The starting design was a 118-residue nanobody, modelled against the strands and neighbouring loops of a DUF3006 domain-containing protein from Gammaproteobacteria. Every structure and binding effect described here was computed, not measured.

Target sequence: MKFNMSVNDNFASFFDEGSEIYIFVDSFDNENFDVRLGNISESELIGSISAKSDSELNSKLEELYRSFMEG

Starting nanobody: EVQLVESGGGLVQPGGSLTLSCAASGSIFIIYSAAWYRQAPGKKRELVAGINSGGNTKYMDSVKGRFTISRDNAKNSVYLQMNSLRAEDTAVYYCAALILPPGGSAYWGQGTLVTVSS

The predicted pose of the binder on its target:
Amino acid sequence: MKFNMSVNDNFASFFDEGSEIYIFVDSFDNENFDVRLGNISESELIGSISAKSDSELNSKLEELYRSFMEG
Amino acid sequence: EVQLVESGGGLVQPGGSLTLSCAASGSIFIIYSAAWYRQAPGKKRELVAGINSGGNTKYMDSVKGRFTISRDNAKNSVYLQMNSLRAEDTAVYYCAALILPPGGSAYWGQGTLVTVSS
Repeated sequence: MKFNMSVNDNFASFFDEGSEIYIFVDSFDNENFDVRLGNISESELIGSISAKSDSELNSKLEELYRSFMEG
Repeated sequence: EVQLVESGGGLVQPGGSLTLSCAASGSIFIIYSAAWYRQAPGKKRELVAGINSGGNTKYMDSVKGRFTISRDNAKNSVYLQMNSLRAEDTAVYYCAALILPPGGSAYWGQGTLVTVSS
């Protein structure tokens, strides 16, 4: 799954149609990004990402999501 | 189409209080996380306060101790309680939120004007 978030965004969500899981990302300091997986009713924090560019943020999001889904 | 509707703005004296409200249109649209921003004439829009789905909050330094962001999931609403208002708090206040369905980029309200003047 590919992500397209900006480090200037304070929050975004993405939907993986294959797994029917939402990925929620939020950051209020625009450097540390909390990542949650779940649905409208329940979501679980799976990690935090430190990133200073869109490319770094999206690469780390892909890696974190893939690792969680494989593990 | 989902919309965010702000309310509660107005004219208030320094030291006064206001409560801003933000609600999603329609009962099927759920606010997952939200934030309040403000923009004064000639200035950049700035984040005032945010609240995530877990209830964690953050505030810009100048409003800490004076402003409180909260949410009421039963009413599908987010609030900004503003106390000890100062002239420099004068701005248009915007609500932005992640709304499910459909997700994606945040939705923005139209803004509500807060004027702090004697």

Numbering runs sequentially along each chain, without an antibody scheme. The binder's CDR1 loop laid I30, Y32 and A35 against target I40, F24 and F11, respectively. Its framework L47 and CDR2 K58 met target F28, while framework Y37 hydrogen-bonded to target N10. In CDR3, L98 and A106 covered target F11, L100 lay among target Y22, F24 and I40, and G104 bonded backbone to backbone with target S13.

The first candidate changed A to D at position 106, in CDR3, and predicted binding stayed about the same. The aspartate kept alanine's contact with target F11 and added a hydrogen bond to the backbone of target N10. It also put a negative charge near target D9, which may have cancelled the benefit. The edit was not kept.

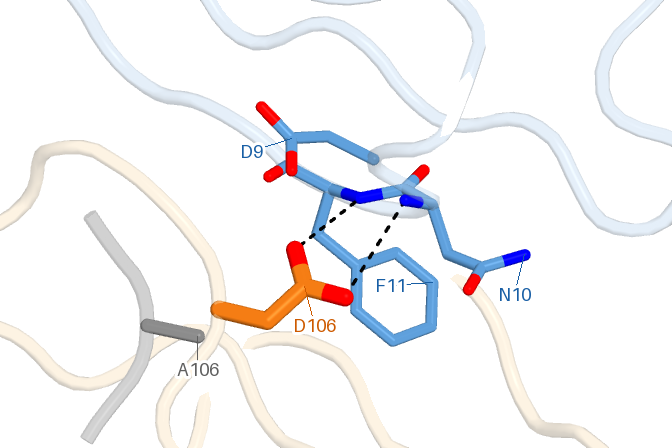
A to D at position 106 beside target D9, N10 and F11, with the old side chain gray, the new one orange and target residues blue. Here and below, any dashes link polar atoms that lie close in one sampled model; some don't hold up in repeat predictions, and the text doesn't count them.

Changing A to R at position 106 also left computed binding level. Arginine formed a salt bridge with target D9 and still leaned on target F11. Neither charge made an appreciable difference alone, and the starting design stayed in place.

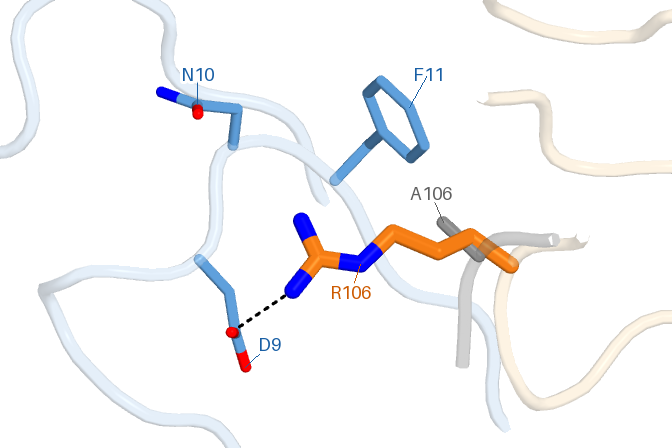
A to R at position 106, with target D9, N10 and F11.

Next came G to H at position 54, in CDR2, and the modelled interface improved. Glycine had made no consistent contact, whereas histidine just reached target R36 and S43. A polar ring plausibly suits that polar patch, though such light contact hardly explains the gain. This became the best design so far.

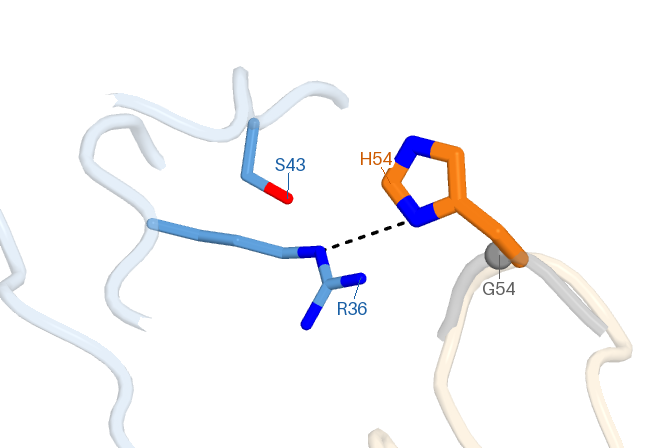
G to H at position 54, with target R36 and S43.

Pairing I to V at position 51, in CDR2, with A to D at position 106 made predicted binding weaker. The isoleucine had only grazed target F28, and the alanine had rested on target F11. The candidate could not be placed reliably on the target, leaving no new contacts to interpret, and it was dropped.

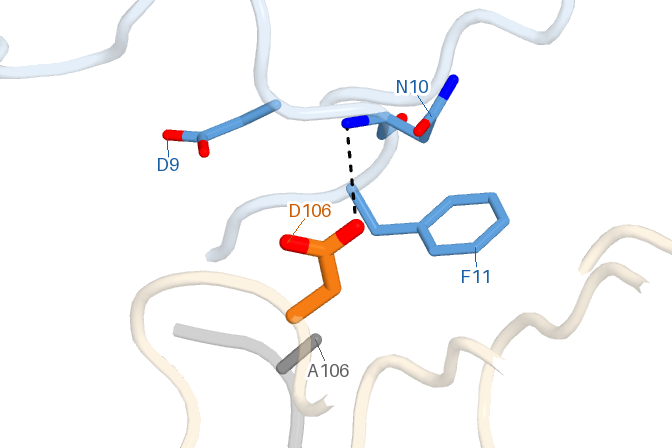
A to D at position 106, with target D9, N10 and F11.

One candidate combined S to Y at position 33 and A to W at position 35, both in CDR1, with K to W at position 58. Computed binding fell sharply, and no dependable arrangement emerged. The original residues had faced target F11 and F28, and bulky aromatic replacements may simply have had no room there.

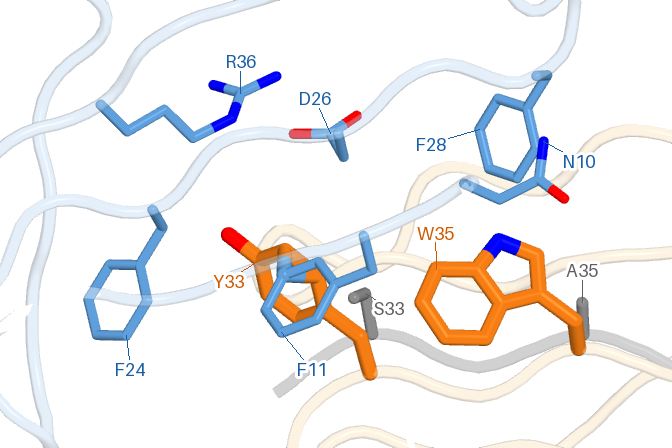
A to W at position 35 and S to Y at position 33, with target residues including F11, D26 and F28.

With Y to G at position 32, S to T at position 105 and A to D at position 106, predicted binding was essentially unchanged. In CDR3, T105 gained contact with target D9, and D106 hydrogen-bonded to the backbone of target N10 and F11. Removing the tyrosine, however, gave up its contact with target F24 and its bond to target S43. These changes may have offset each other, and the candidate was set aside.

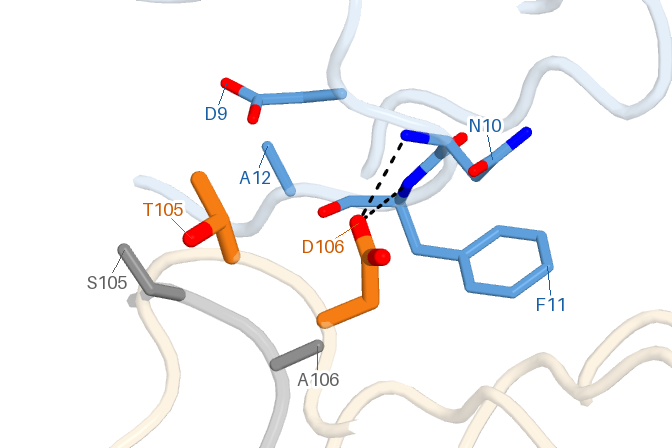
A to D at position 106 and S to T at position 105, with target D9 through A12.

Combining S to T at position 53, in CDR2, with S to T at position 105 and A to D at position 106 brought a predicted gain. T53 skimmed target R36 and S43 much as serine had, while T105 and D106 again engaged target D9 through F11. Elsewhere, binder S33 bonded to target D26, binder Y37 bonded to the backbone of target F28, and binder A35 traded target F11 for F28. The added hydrogen bonds may have helped, but no single edit could be credited. All three were carried forward alongside H54.

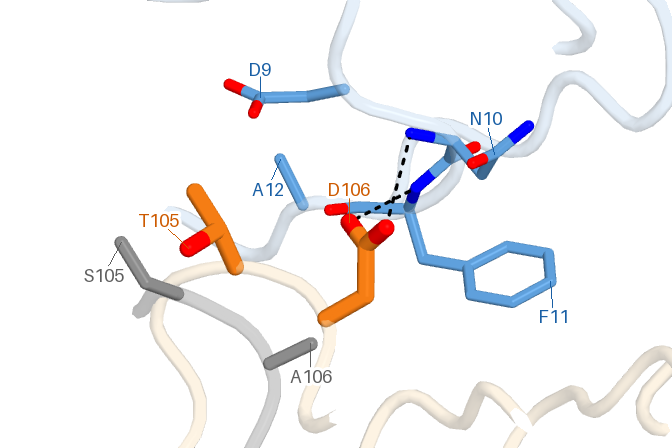
Target D9 through A12 around A to D at position 106 and S to T at position 105.

On its own, I to V at position 51 made the design much less likely to bind, by the model. Valine is only one carbon smaller, and both residues merely brushed target F28. The contacts did not explain the loss.

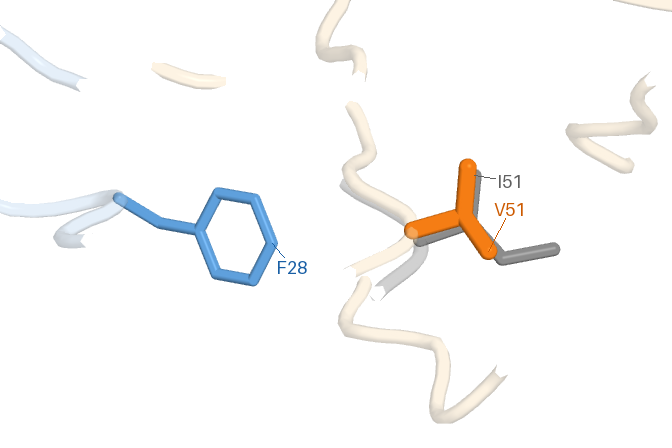
I to V at position 51, with target F28.

The next candidate carried Y to F at position 32, plus G to K at position 103 and T to N at position 105 in CDR3. The modelled interface deteriorated badly. Phenylalanine lacks the hydroxyl that tyrosine could offer target S43, and asparagine may have fitted target D9 less well than threonine. Without a trustworthy placement, neither idea could be checked.

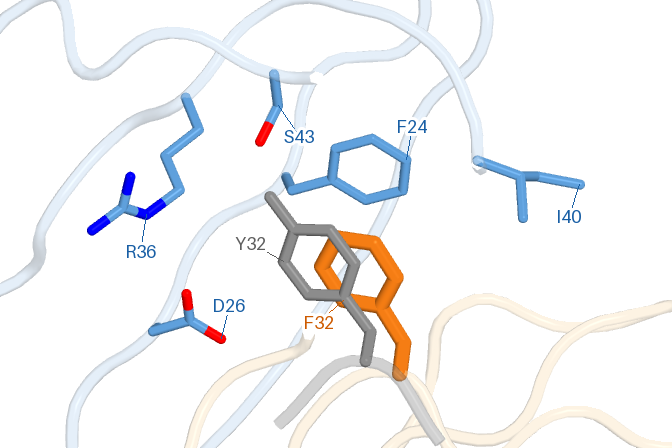
Y to F at position 32, with target residues including F24, I40 and S43.

Changing I to V at position 51 along with P to F at position 101, in CDR3, produced a large predicted loss. Unlike the proline, F101 bonded through its backbone to target S13, but binder Y32 left target F24 and S43 for I40. Since V51 alone had already been costly, the phenylalanine's share was unclear.

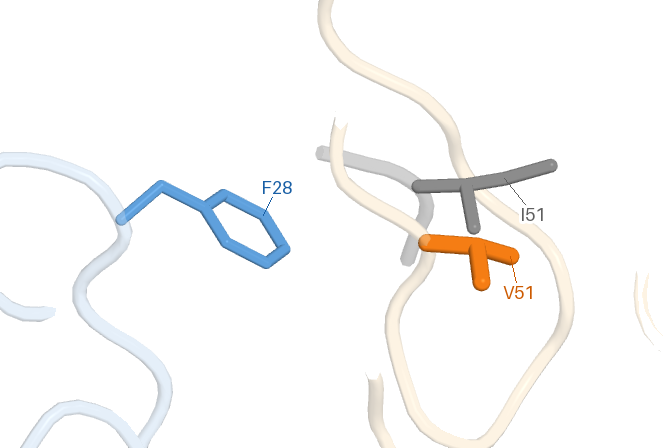
Target F28 beside I to V at position 51.

When Y to G at position 32 accompanied I to V at position 51, computed binding went up. G32 made no lasting contact, and V51 remained at the fringe of target F28. But binder T53 and H54 now settled against target F24, which the tyrosine had covered, and binder A35 regained target F11. This candidate differed from the valine-only one just at position 32, so glycine made the difference in that setting, perhaps by clearing room for CDR2. Both edits joined the best design so far.

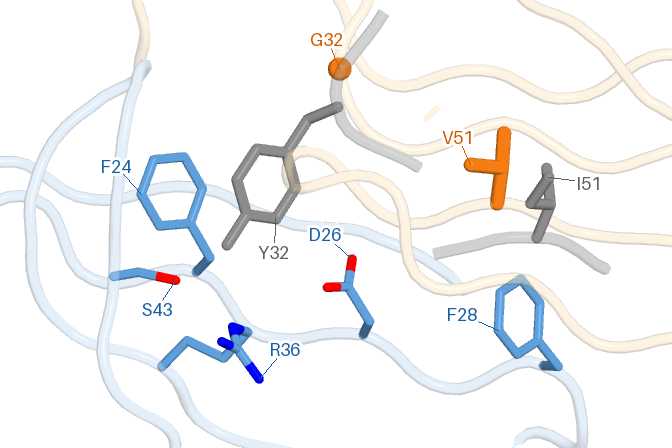
Y to G at position 32 and I to V at position 51, with target residues including F24, F28 and S43.

In CDR3, L to E at position 98 with G to S at position 104 left predicted binding far weaker. Leucine had offered a nonpolar surface to target F11 and A12. Glutamate kept the F11 contact and bonded to target S13, but brought its charge near the acidic target D26. Serine, meanwhile, lost glycine's backbone bond to target S13. Either change could have done the damage.

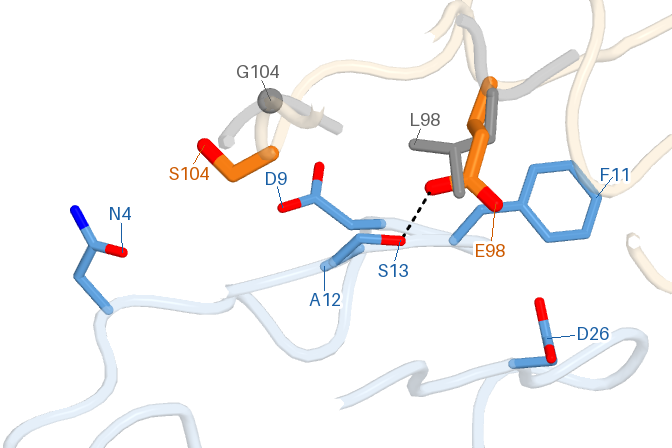
L to E at position 98 and G to S at position 104, with target residues including F11, S13 and D26.

After G to L at position 104, computed binding went down. Leucine found target F14, and the backbone bond with target S13 passed to binder G103. Further along, binder T105 lost target D9, and binder D106 lost its backbone pairing with target F11. Glycine's flexibility may be what let this stretch lie closely along the target strand.

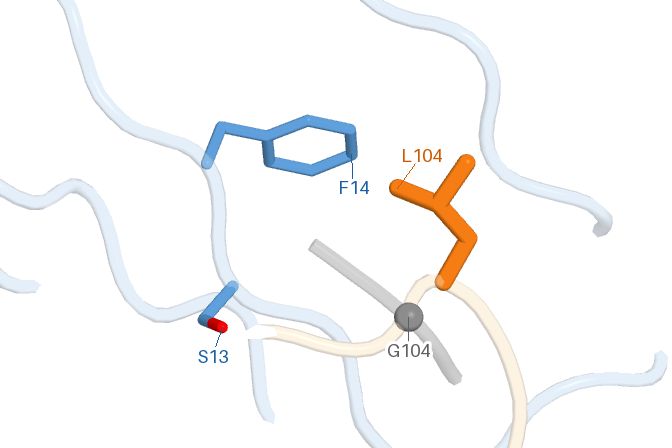
G to L at position 104, with target S13 and F14.

Back in CDR1, S to H at position 33 caused a steep predicted loss. Histidine still touched target F11 but lacked serine's hydrogen bond to target D26. The nanobody shifted, pulling its A35 and Y37 off target F28 and its L98 off target F11. The site appeared to suit a small hydrogen-bond donor better than a ring.

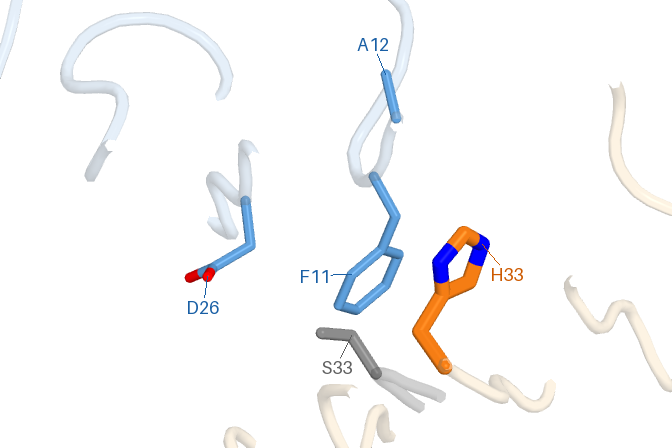
S to H at position 33, with target F11, A12 and D26.

A candidate with A to M at position 35, K to M at position 58 and P to H at position 102, in CDR3, was far less likely to bind, by the model. It had no convincing position on the target. The alanine had nestled against target F11 and F28, the lysine had rested on F28, and the proline had no regular partner. Crowding at position 35 was plausible but unproven.

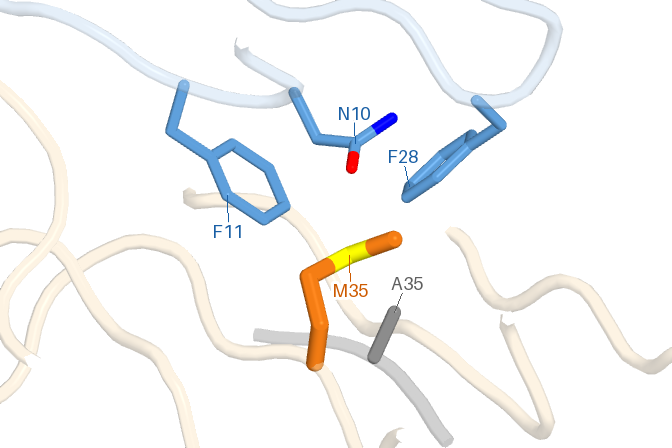
A to M at position 35, with target N10, F11 and F28.

Together, I to L at position 30, H to Y at position 54 and L to Y at position 98 sent computed binding far down. These edits touched every CDR, replacing the contacts of I30 with target I40 and of L98 with target F11 and A12. By now H54 also lay against target F24 and E42 and bonded to target S43 and the N39 backbone. Larger tyrosines may not have fitted, but the resulting complex was too uncertain to tell.

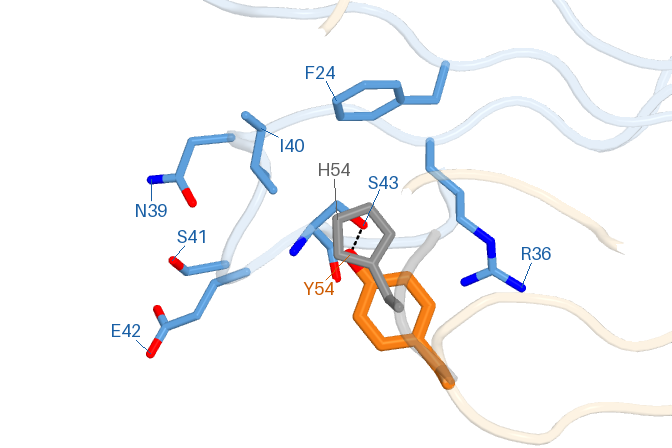
H to Y at position 54, with target F24, R36 and N39 through S43.

With T to N at position 53 and G to L at position 103, the modelled interface deteriorated severely. Asparagine only glanced off target F24, where threonine had sat snugly, and binder H54 lost its bond to target N39. Leucine gained contacts with target F15 and Y22, but these may not have made up for a loosened CDR2.

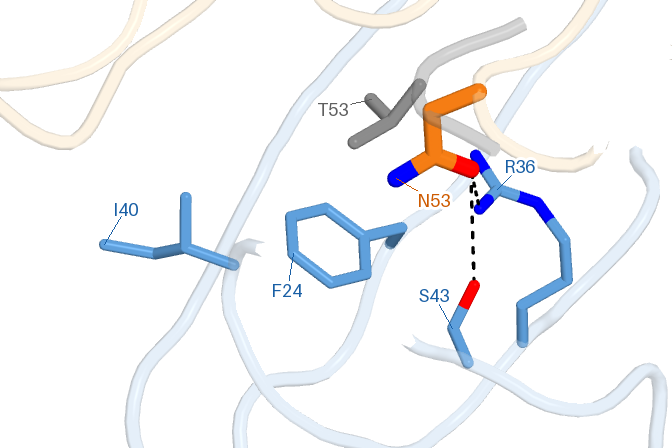
T to N at position 53, with target F24, R36, I40 and S43.

Tried alone, G to K at position 103 left predicted binding about where it was, and was not adopted. Glycine had scarcely reached target S13, and lysine found no stable partner. This hinted that lysine was not the main problem in its earlier combination, although the surrounding design had since changed.

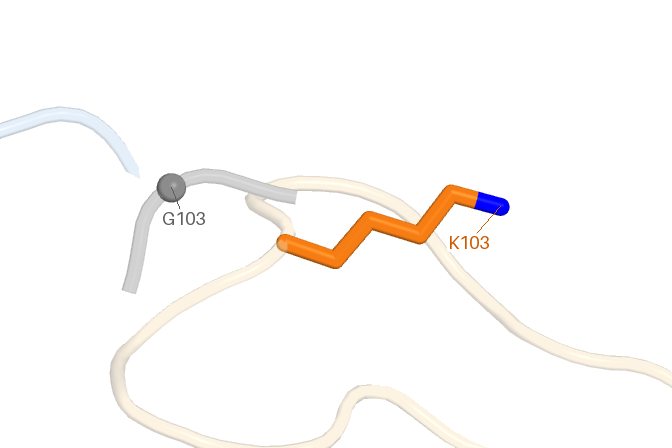
G to K at position 103, with the old binder laid onto the new pose.

Another candidate changed V to I at position 51, T to S at position 105 and D to A at position 106, and predicted binding became much weaker. Restoring these starting residues removed the contact with target D9 and the bonds to the backbone of target N10 and F11. Binder G104 also lost its pairing with target S13. That suggested T105 and D106 helped seat CDR3, though the edit at position 51 could have contributed too.

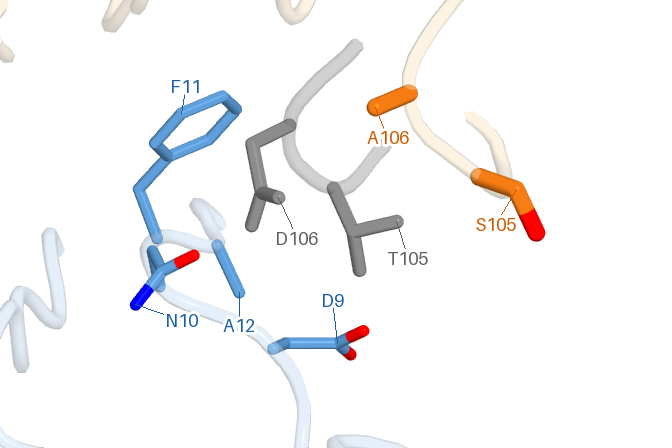
D to A at position 106 and T to S at position 105, with target D9 through A12.

The best design overall carried Y to G at position 32, I to V at position 51, S to T at position 53, G to H at position 54, S to T at position 105 and A to D at position 106. Its predicted binding was far stronger than the starting design's, with moderate confidence in the modelled interface.

Final nanobody: EVQLVESGGGLVQPGGSLTLSCAASGSIFIIGSAAWYRQAPGKKRELVAGVNTHGNTKYMDSVKGRFTISRDNAKNSVYLQMNSLRAEDTAVYYCAALILPPGGTDYWGQGTLVTVSS

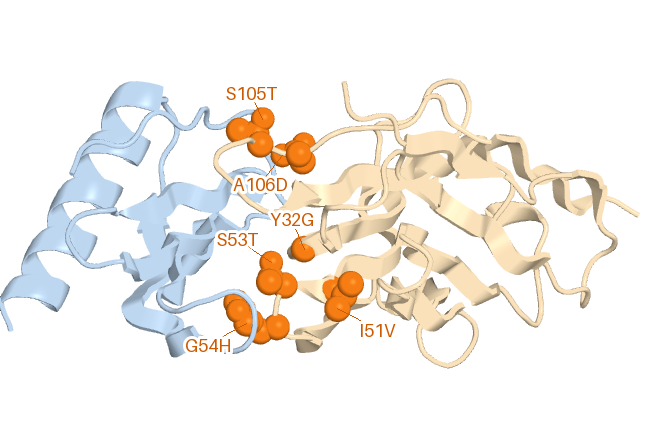
The whole final complex, with the target pale blue, the binder pale orange and side chains that differ from the start as orange spheres.

The predictions favored a binder that covered the target's exposed F11, F24, F28 and I40 without crowding them. That meant a small A35 and a nonpolar L98 at target F11, L47 and K58 at target F28, and the aliphatic I30 and L100 at target I40. Around target F24, they favored a compact T53 and a hydrogen-bonding H54, with G32 apparently making room. Binder V51 was favored only in the company of that glycine.

The preferred polar contacts came from a small S33 at target D26, Y37 at target N10 and the F28 backbone, and a CDR3 stretch of G104, T105 and D106 following target D9 through S13. Backbone hydrogen bonds there seemed to count for more than matching the charge of target D9. The predictions argued against a ring at binder position 33 or replacing G104 and, less certainly because the edits came in groups, against bulk at position 35, asparagine at 53, or an acidic or aromatic residue at 98.